Designing a minibinder against SufE

Target, the Fe-S metabolism protein SufE from Verrucomicrobiota: MLRVLEPVATSTSLAARRDALLAQLGGFRHSQERLQWLVEQARQRPALAAEWKTEPHRVPGCLASLWLVAEVRGGRCHFQCDSDSQIVRAVAGLLCELYSDTAPGEILALPPDFLEQVGINQHLTANRRNVLSRVWERIRSFAEEQRREQDHANASRS

Starting binder, 72 residues: MTEAAKREIVDRLKGLMDDREDERAPDRFEDVLDDALRENPDLDVAALFRIFVPFLNRFEEEVDRRRAAAAR

The site on the target has three parts: a helix bearing Q32, L35, Q36, V39, E40 and R43, a short stretch from D84 to I87, and a segment from Q122 to R129 that includes a loop and two arginines. The binder's helix 2 presents D27, E30, L33, D34 and L37, mainly to the last two parts. The binder loop that follows meets target R43, and helix 3 lays V45, F49 and V53 along the target helix.

All structures and binding effects here are computed estimates, and none has been checked by experiment. Each mutant is made from the current lead, the best design so far, and compared with it.

1. Problem: What do E8A and E30K do to the starting binder? Solution: Predicted binding is improved, and this mutant becomes the current lead. Binder E30 packs against target I87 and forms a salt bridge with target R128. K30 instead hydrogen-bonds to the backbone of target Q122 and L124, despite the like charge of target R129 nearby. Binder D31 also loses its bridge to target R128, while binder D27 gains a bond to the backbone of target A126. Binder position 8 makes no lasting contact, so the lysine is the likelier cause, though the changes are not separated.

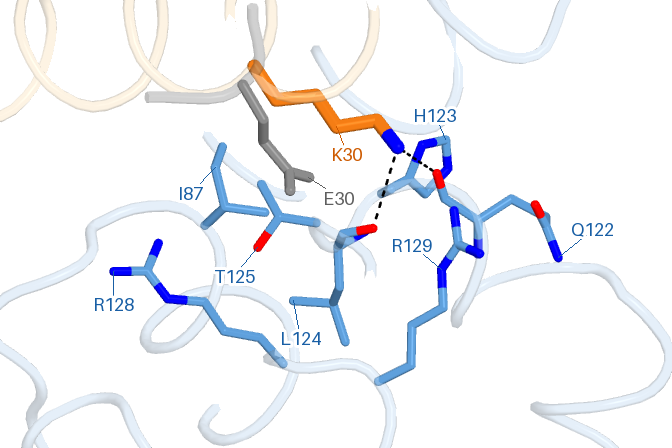
E30K near target Q122, L124, R128 and R129, with the old side chain gray, the new one orange and target residues blue. Only one of the repeated predictions is pictured each time, with dashes for its possible hydrogen bonds; only those that persist from model to model count as bonds in the text.

2. Problem: How does A46R fare? Solution: Predicted binding is essentially unchanged, so the lead keeps A46. Alanine and arginine alike only graze target Q36 and E40 from helix 3, and the longer side chain adds no firm contact.

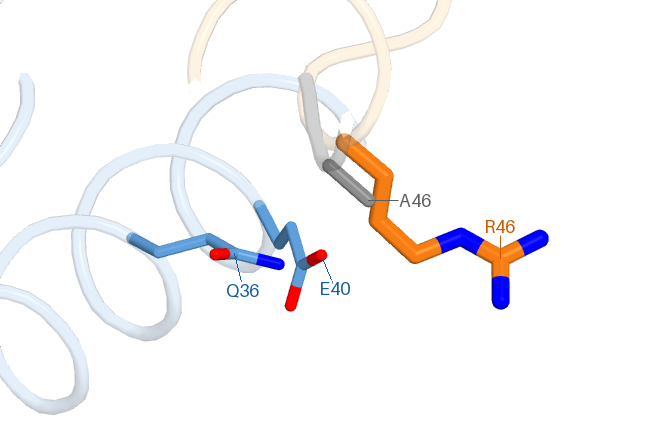
A46R beside target Q36 and E40.

3. Problem: What follows from G15S with F49D? Solution: The mutant is far less likely to bind, by the model, and has no reliable placement on the target. Binder G15, in helix 1, has no stable contact, whereas F49 rests against target L35 and Q36. Trading that aromatic ring for a small charged group probably removes important hydrophobic packing, although G15S may contribute.

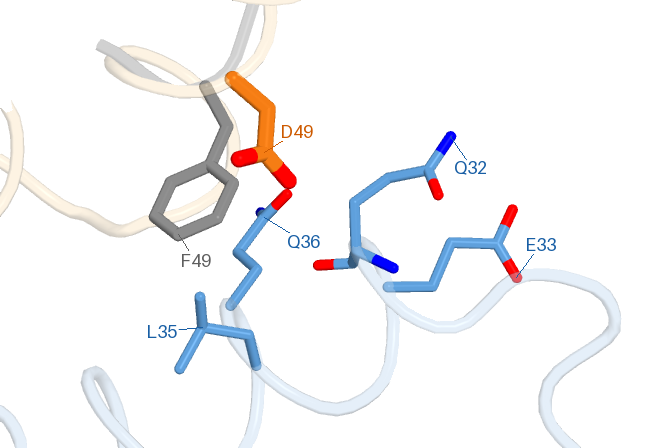
F49D overlaid on the earlier design's pose, with target Q32, L35 and Q36.

4. Problem: What is the effect of D34S with L43F? Solution: Predicted binding is greatly reduced, and no convincing complex emerges. In the lead, binder D34 hydrogen-bonds to target S85 and the backbone of target Q86 and I87, and pairs with target R128. Serine is shorter and uncharged, so it probably cannot sustain this network. Binder L43, in the loop, bonds to target R43 through its backbone, but a bulky ring there could also matter.

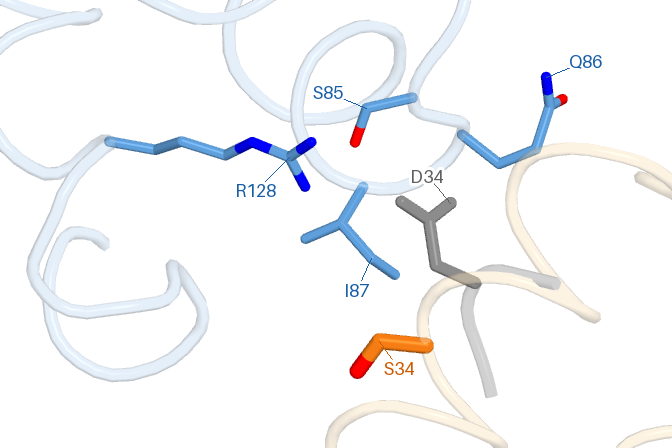
D34S overlaid on the earlier design's pose, with target S85, Q86, I87 and R128.

5. Problem: And if D34S is paired with L43Q? Solution: Again predicted binding is sharply reduced, with no dependable pose. An aromatic and a polar residue at binder position 43 give the same result, which points to the shared loss of D34 without proving it.

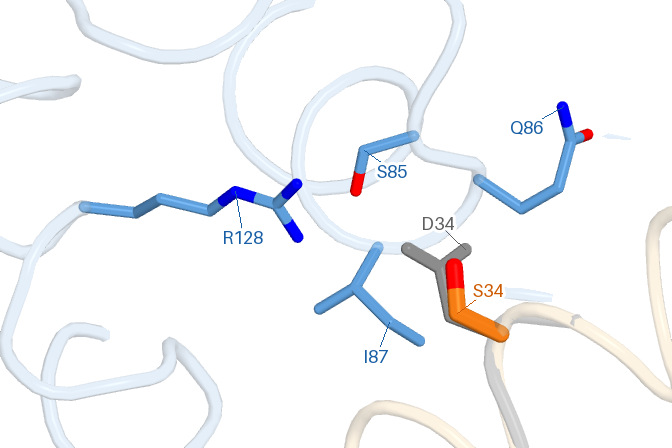
D34S from this mutant, set on the earlier design's pose near target S85, Q86, I87 and R128.

6. Problem: How do E21D and L43I affect the design? Solution: The model rates it more likely to bind, and both changes enter the lead. Binder loop position 21 has no steady contact before or after, and I43 keeps the backbone bond to target R43. Binder L37 and N40 lose their bonds to that arginine in this model, so the contacts do not explain the gain.

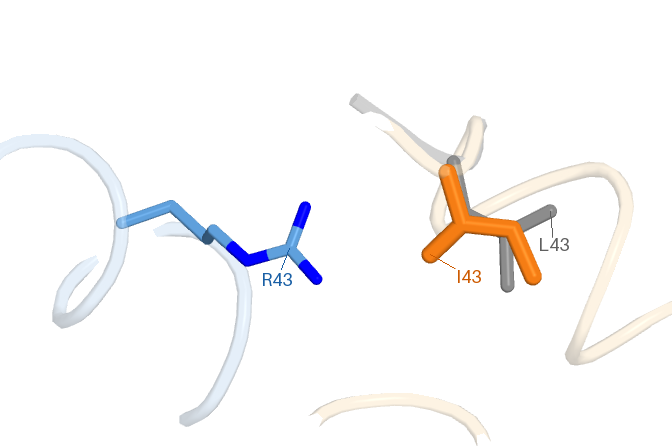
Binder L43I beside target R43.

7. Problem: What does P26R do? Solution: Predicted binding is improved, and R26 is carried forward. Neither residue holds a contact with the target. Proline lacks a backbone amide hydrogen and restricts the chain, so replacing it may suit helix 2, but this is only an inference.

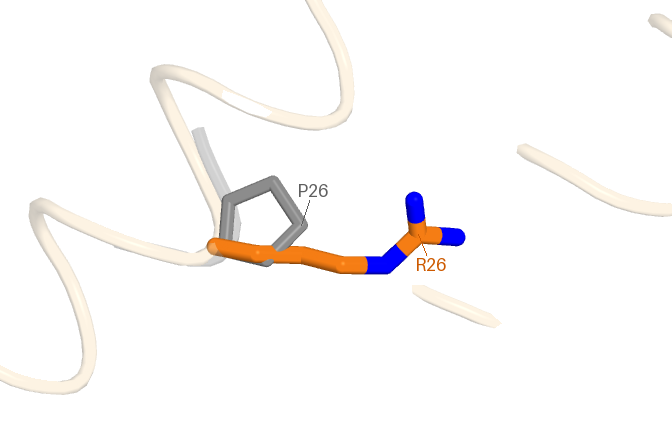
P26R, with no target residue near enough to draw.

8. Problem: What happens with K30E and N40D? Solution: Predicted binding is reduced, and the lead stands. Binder E30 and D31 regain their salt bridges to target R128, and D40 bonds through its backbone to target R43, as N40 does in the current lead. However, the bonds from binder position 30 to target Q122 and from binder D27 to target A126 disappear. These backbone contacts may matter more than charge pairing, though N40D could share the blame.

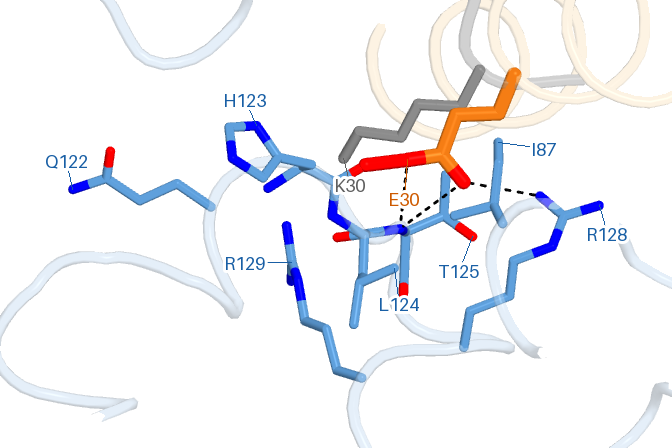
K30E among target Q122, L124, T125 and R128.

9. Problem: What about K30N with N40D? Solution: This mutant is much less likely to bind, by the model. Binder N30 touches only target I87, giving up the contacts with target Q122 through T125, and binder D40 scarcely reaches target R43. Only position 30 differs from the previous mutant, which suggests that asparagine is too short to engage the target loop as lysine and glutamate do.

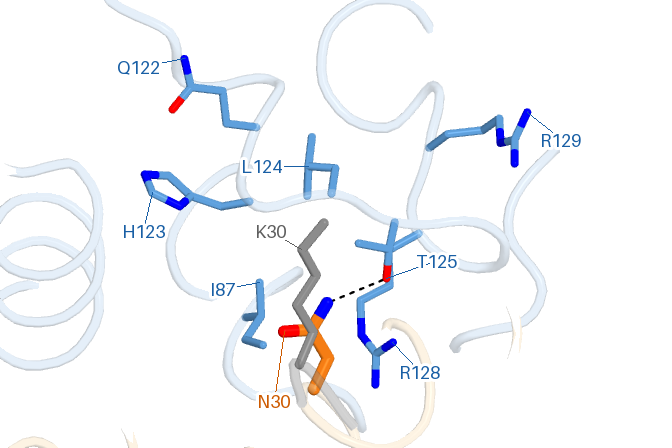
K30N with target I87 and Q122 through T125.

10. Problem: How does A46K compare with the lead? Solution: It leaves predicted binding about the same and is not kept. Binder K46 forms a salt bridge with target E40, which alanine hardly touches. The pairing may do little more than repay the cost of displacing water and fixing a flexible side chain.

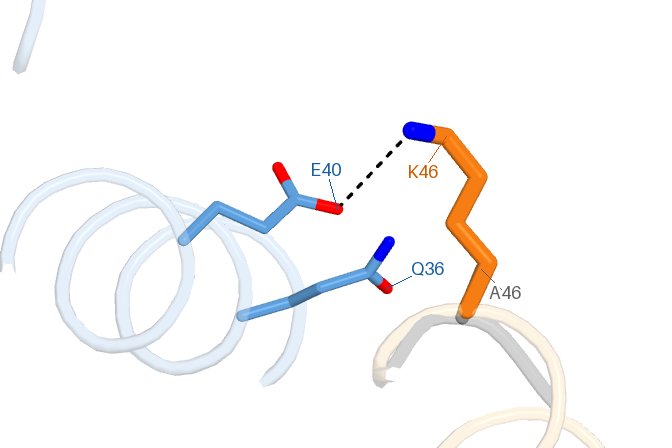
A46K beside target Q36 and E40.

11. Problem: What is the result of F49A? Solution: Predicted binding is greatly reduced. Binder A49 touches target Q32 in place of the ring's packing against target L35 and Q36. Contacts shift as far away as helix 2, where binder D27 and K30 lose bonds to target A126 and L124, respectively. This single change isolates the phenylalanine, whose bulk seems to help seat the whole binder.

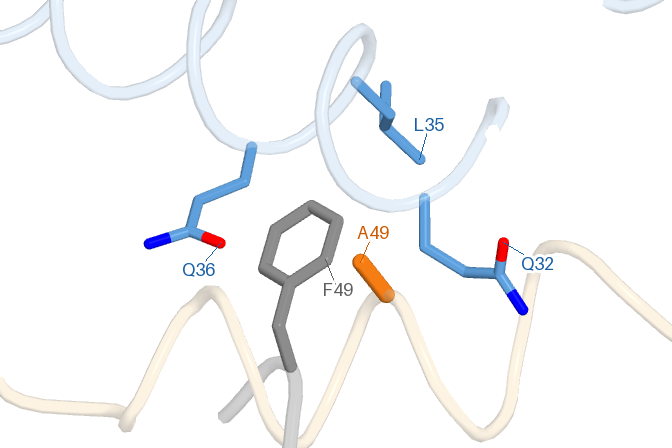
F49A with target Q32, L35 and Q36.

12. Problem: What comes of K30F with D34L? Solution: The model finds binding far less likely and cannot place the binder with confidence. Both original side chains hydrogen-bond to the target backbone, which neither hydrophobic replacement can do. Leucine also cannot form the salt bridge with target R128. Either change could account for the loss.

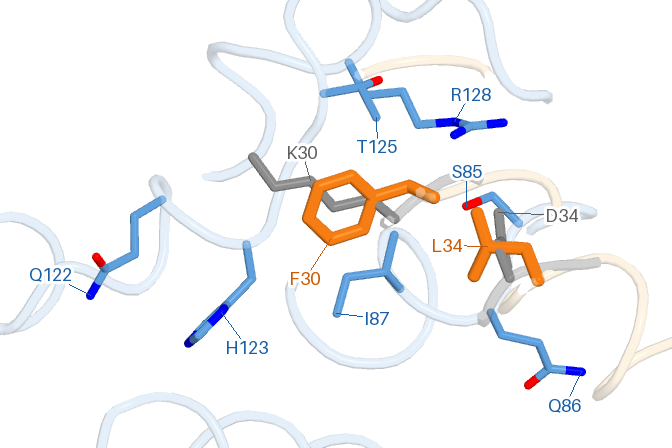
K30F and D34L with target S85, I87, Q122, H123 and R128.

13. Problem: How does the design respond to L37I? Solution: Predicted binding is strongly reduced. Binder L37 lies against target V39 and Q86 and makes a backbone bond to target R43, while I37 retains only the Q86 contact. Binder D27 and K30 also lose their bonds to the target backbone. Isoleucine matches leucine in size but branches nearer the main chain, so shape appears to matter here.

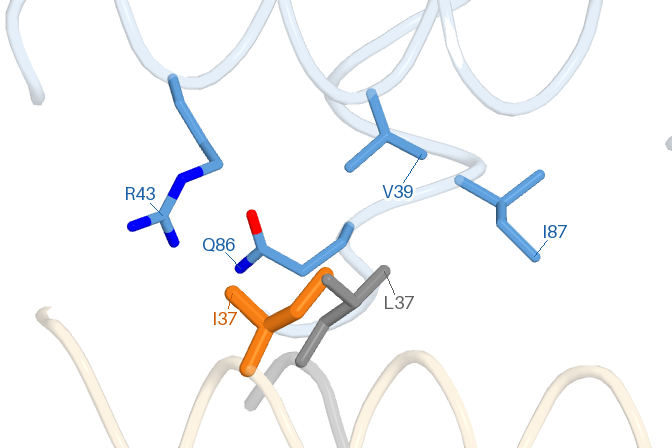
L37I among target V39, R43, Q86 and I87.

14. Problem: What do L37R and F49L do together? Solution: The mutant is far less likely to bind, by the model, and sits differently on the target. Binder L49 still contacts target L35 and Q36, but R37 leaves target V39 and Q86 and merely brushes target I87 and H123. A long, charged residue probably fits the leucine's place poorly, though the smaller residue at 49 may add to the loss.

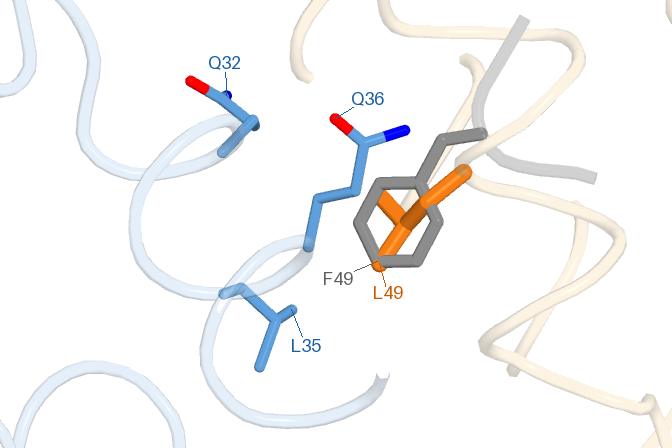
F49L with target Q32, L35 and Q36.

15. Problem: What is the effect of D27R? Solution: Predicted binding is reduced. Binder R27 still leans on target T125 but lacks the bond to the backbone of target A126, and binder K30 lets go of target L124. Aspartate can accept a hydrogen bond from a backbone amide and an arginine side chain cannot, which may explain the difference.

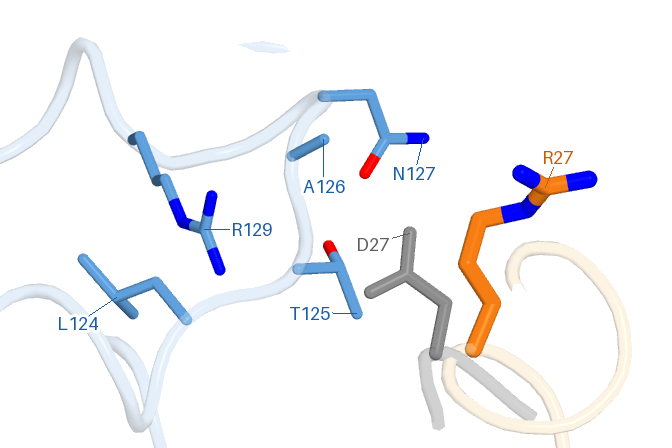
D27R near target L124, T125, A126 and R129.

16. Problem: How do L33V and L37A fare? Solution: A large drop in predicted binding follows, with no trustworthy pose. In the current lead, binder L33 meets target L35, and binder L37 meets target V39 and Q86. Shortening both probably hollows out the hydrophobic middle of the interface, though their shares are unknown.

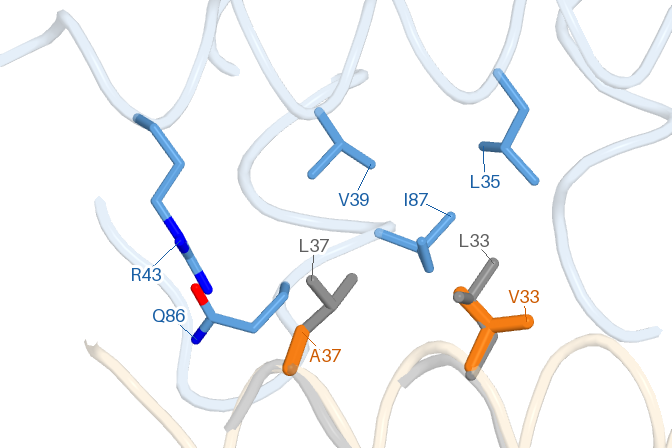
L33V and L37A overlaid on the earlier design's pose, with target L35, V39 and Q86.

17. Problem: What happens with D27T and D34Q? Solution: Binding becomes much less likely, by the model, and the placement is uncertain. Both replacements are polar but neutral. The lead's aspartates bond to the target backbone at A126 and at Q86 and I87, so polarity without their charge and length seems insufficient at one or both positions.

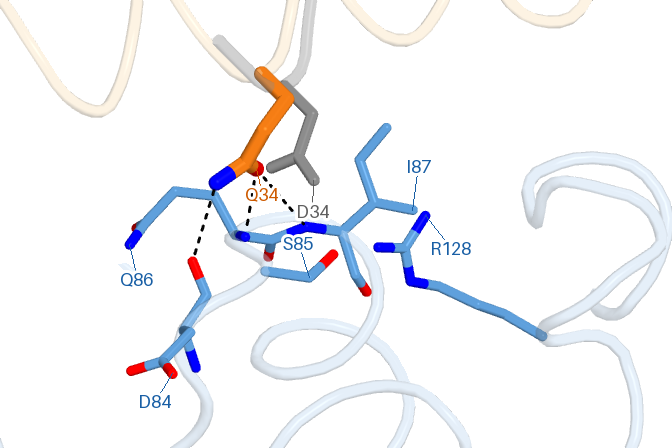
D34Q with target D84 through I87 and R128.

18. Problem: What results from D31N with F49Q? Solution: Predicted binding is greatly reduced, and the model settles on no clear complex. Binder D31 only skims target T125 and R128, so the likelier cause is the loss of the F49 ring from target L35 and Q36, in keeping with F49A.

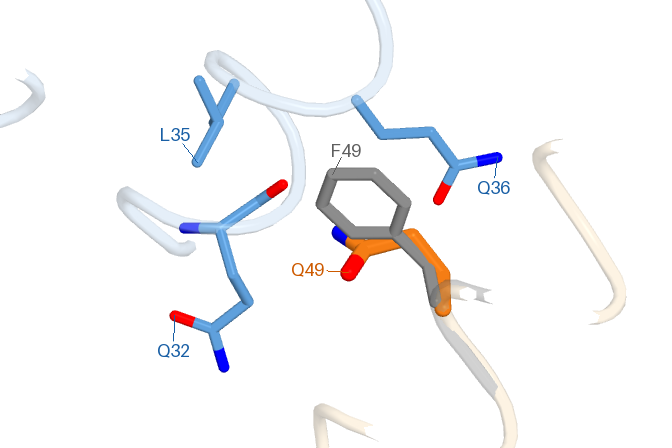
F49Q overlaid on the earlier design's pose, with target Q32, L35 and Q36.

The best design is mutant 7, which carries E8A, E21D, P26R, E30K and L43I. Its predicted binding is greatly improved over the start, and its interface is modelled with confidence.

Final binder: MTEAAKRAIVDRLKGLMDDRDDERARDRFKDVLDDALRENPDIDVAALFRIFVPFLNRFEEEVDRRRAAAAR

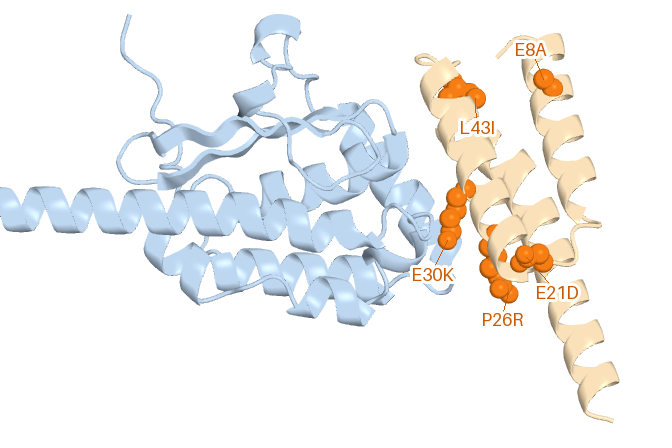
The final complex, with the target pale blue, the binder pale orange and side chains that differ from the start as orange spheres.

The predictions favor a binder that combines well-fitted hydrophobic packing with hydrogen bonds to the target backbone. Single changes support phenylalanine at binder position 49 against target L35 and Q36, leucine at 37 against target V39 and Q86, and aspartate at 27 by target A126. Paired changes suggest aspartate at 34, for target S85 through I87 and R128, and lysine at 30, for target Q122 and L124. Binder L33, V45 and V53 complete the packing, while the binder's loop backbone holds target R43. Away from these contacts, arginine is favored over proline at binder position 26.

The models argue against small or polar residues at binder position 49, even a conservative isoleucine at 37, a reversed charge at 27, and probably any loss of the carboxylate at 34. Extra salt bridges alone are a poor guide, since one to target E40 brings no predicted gain.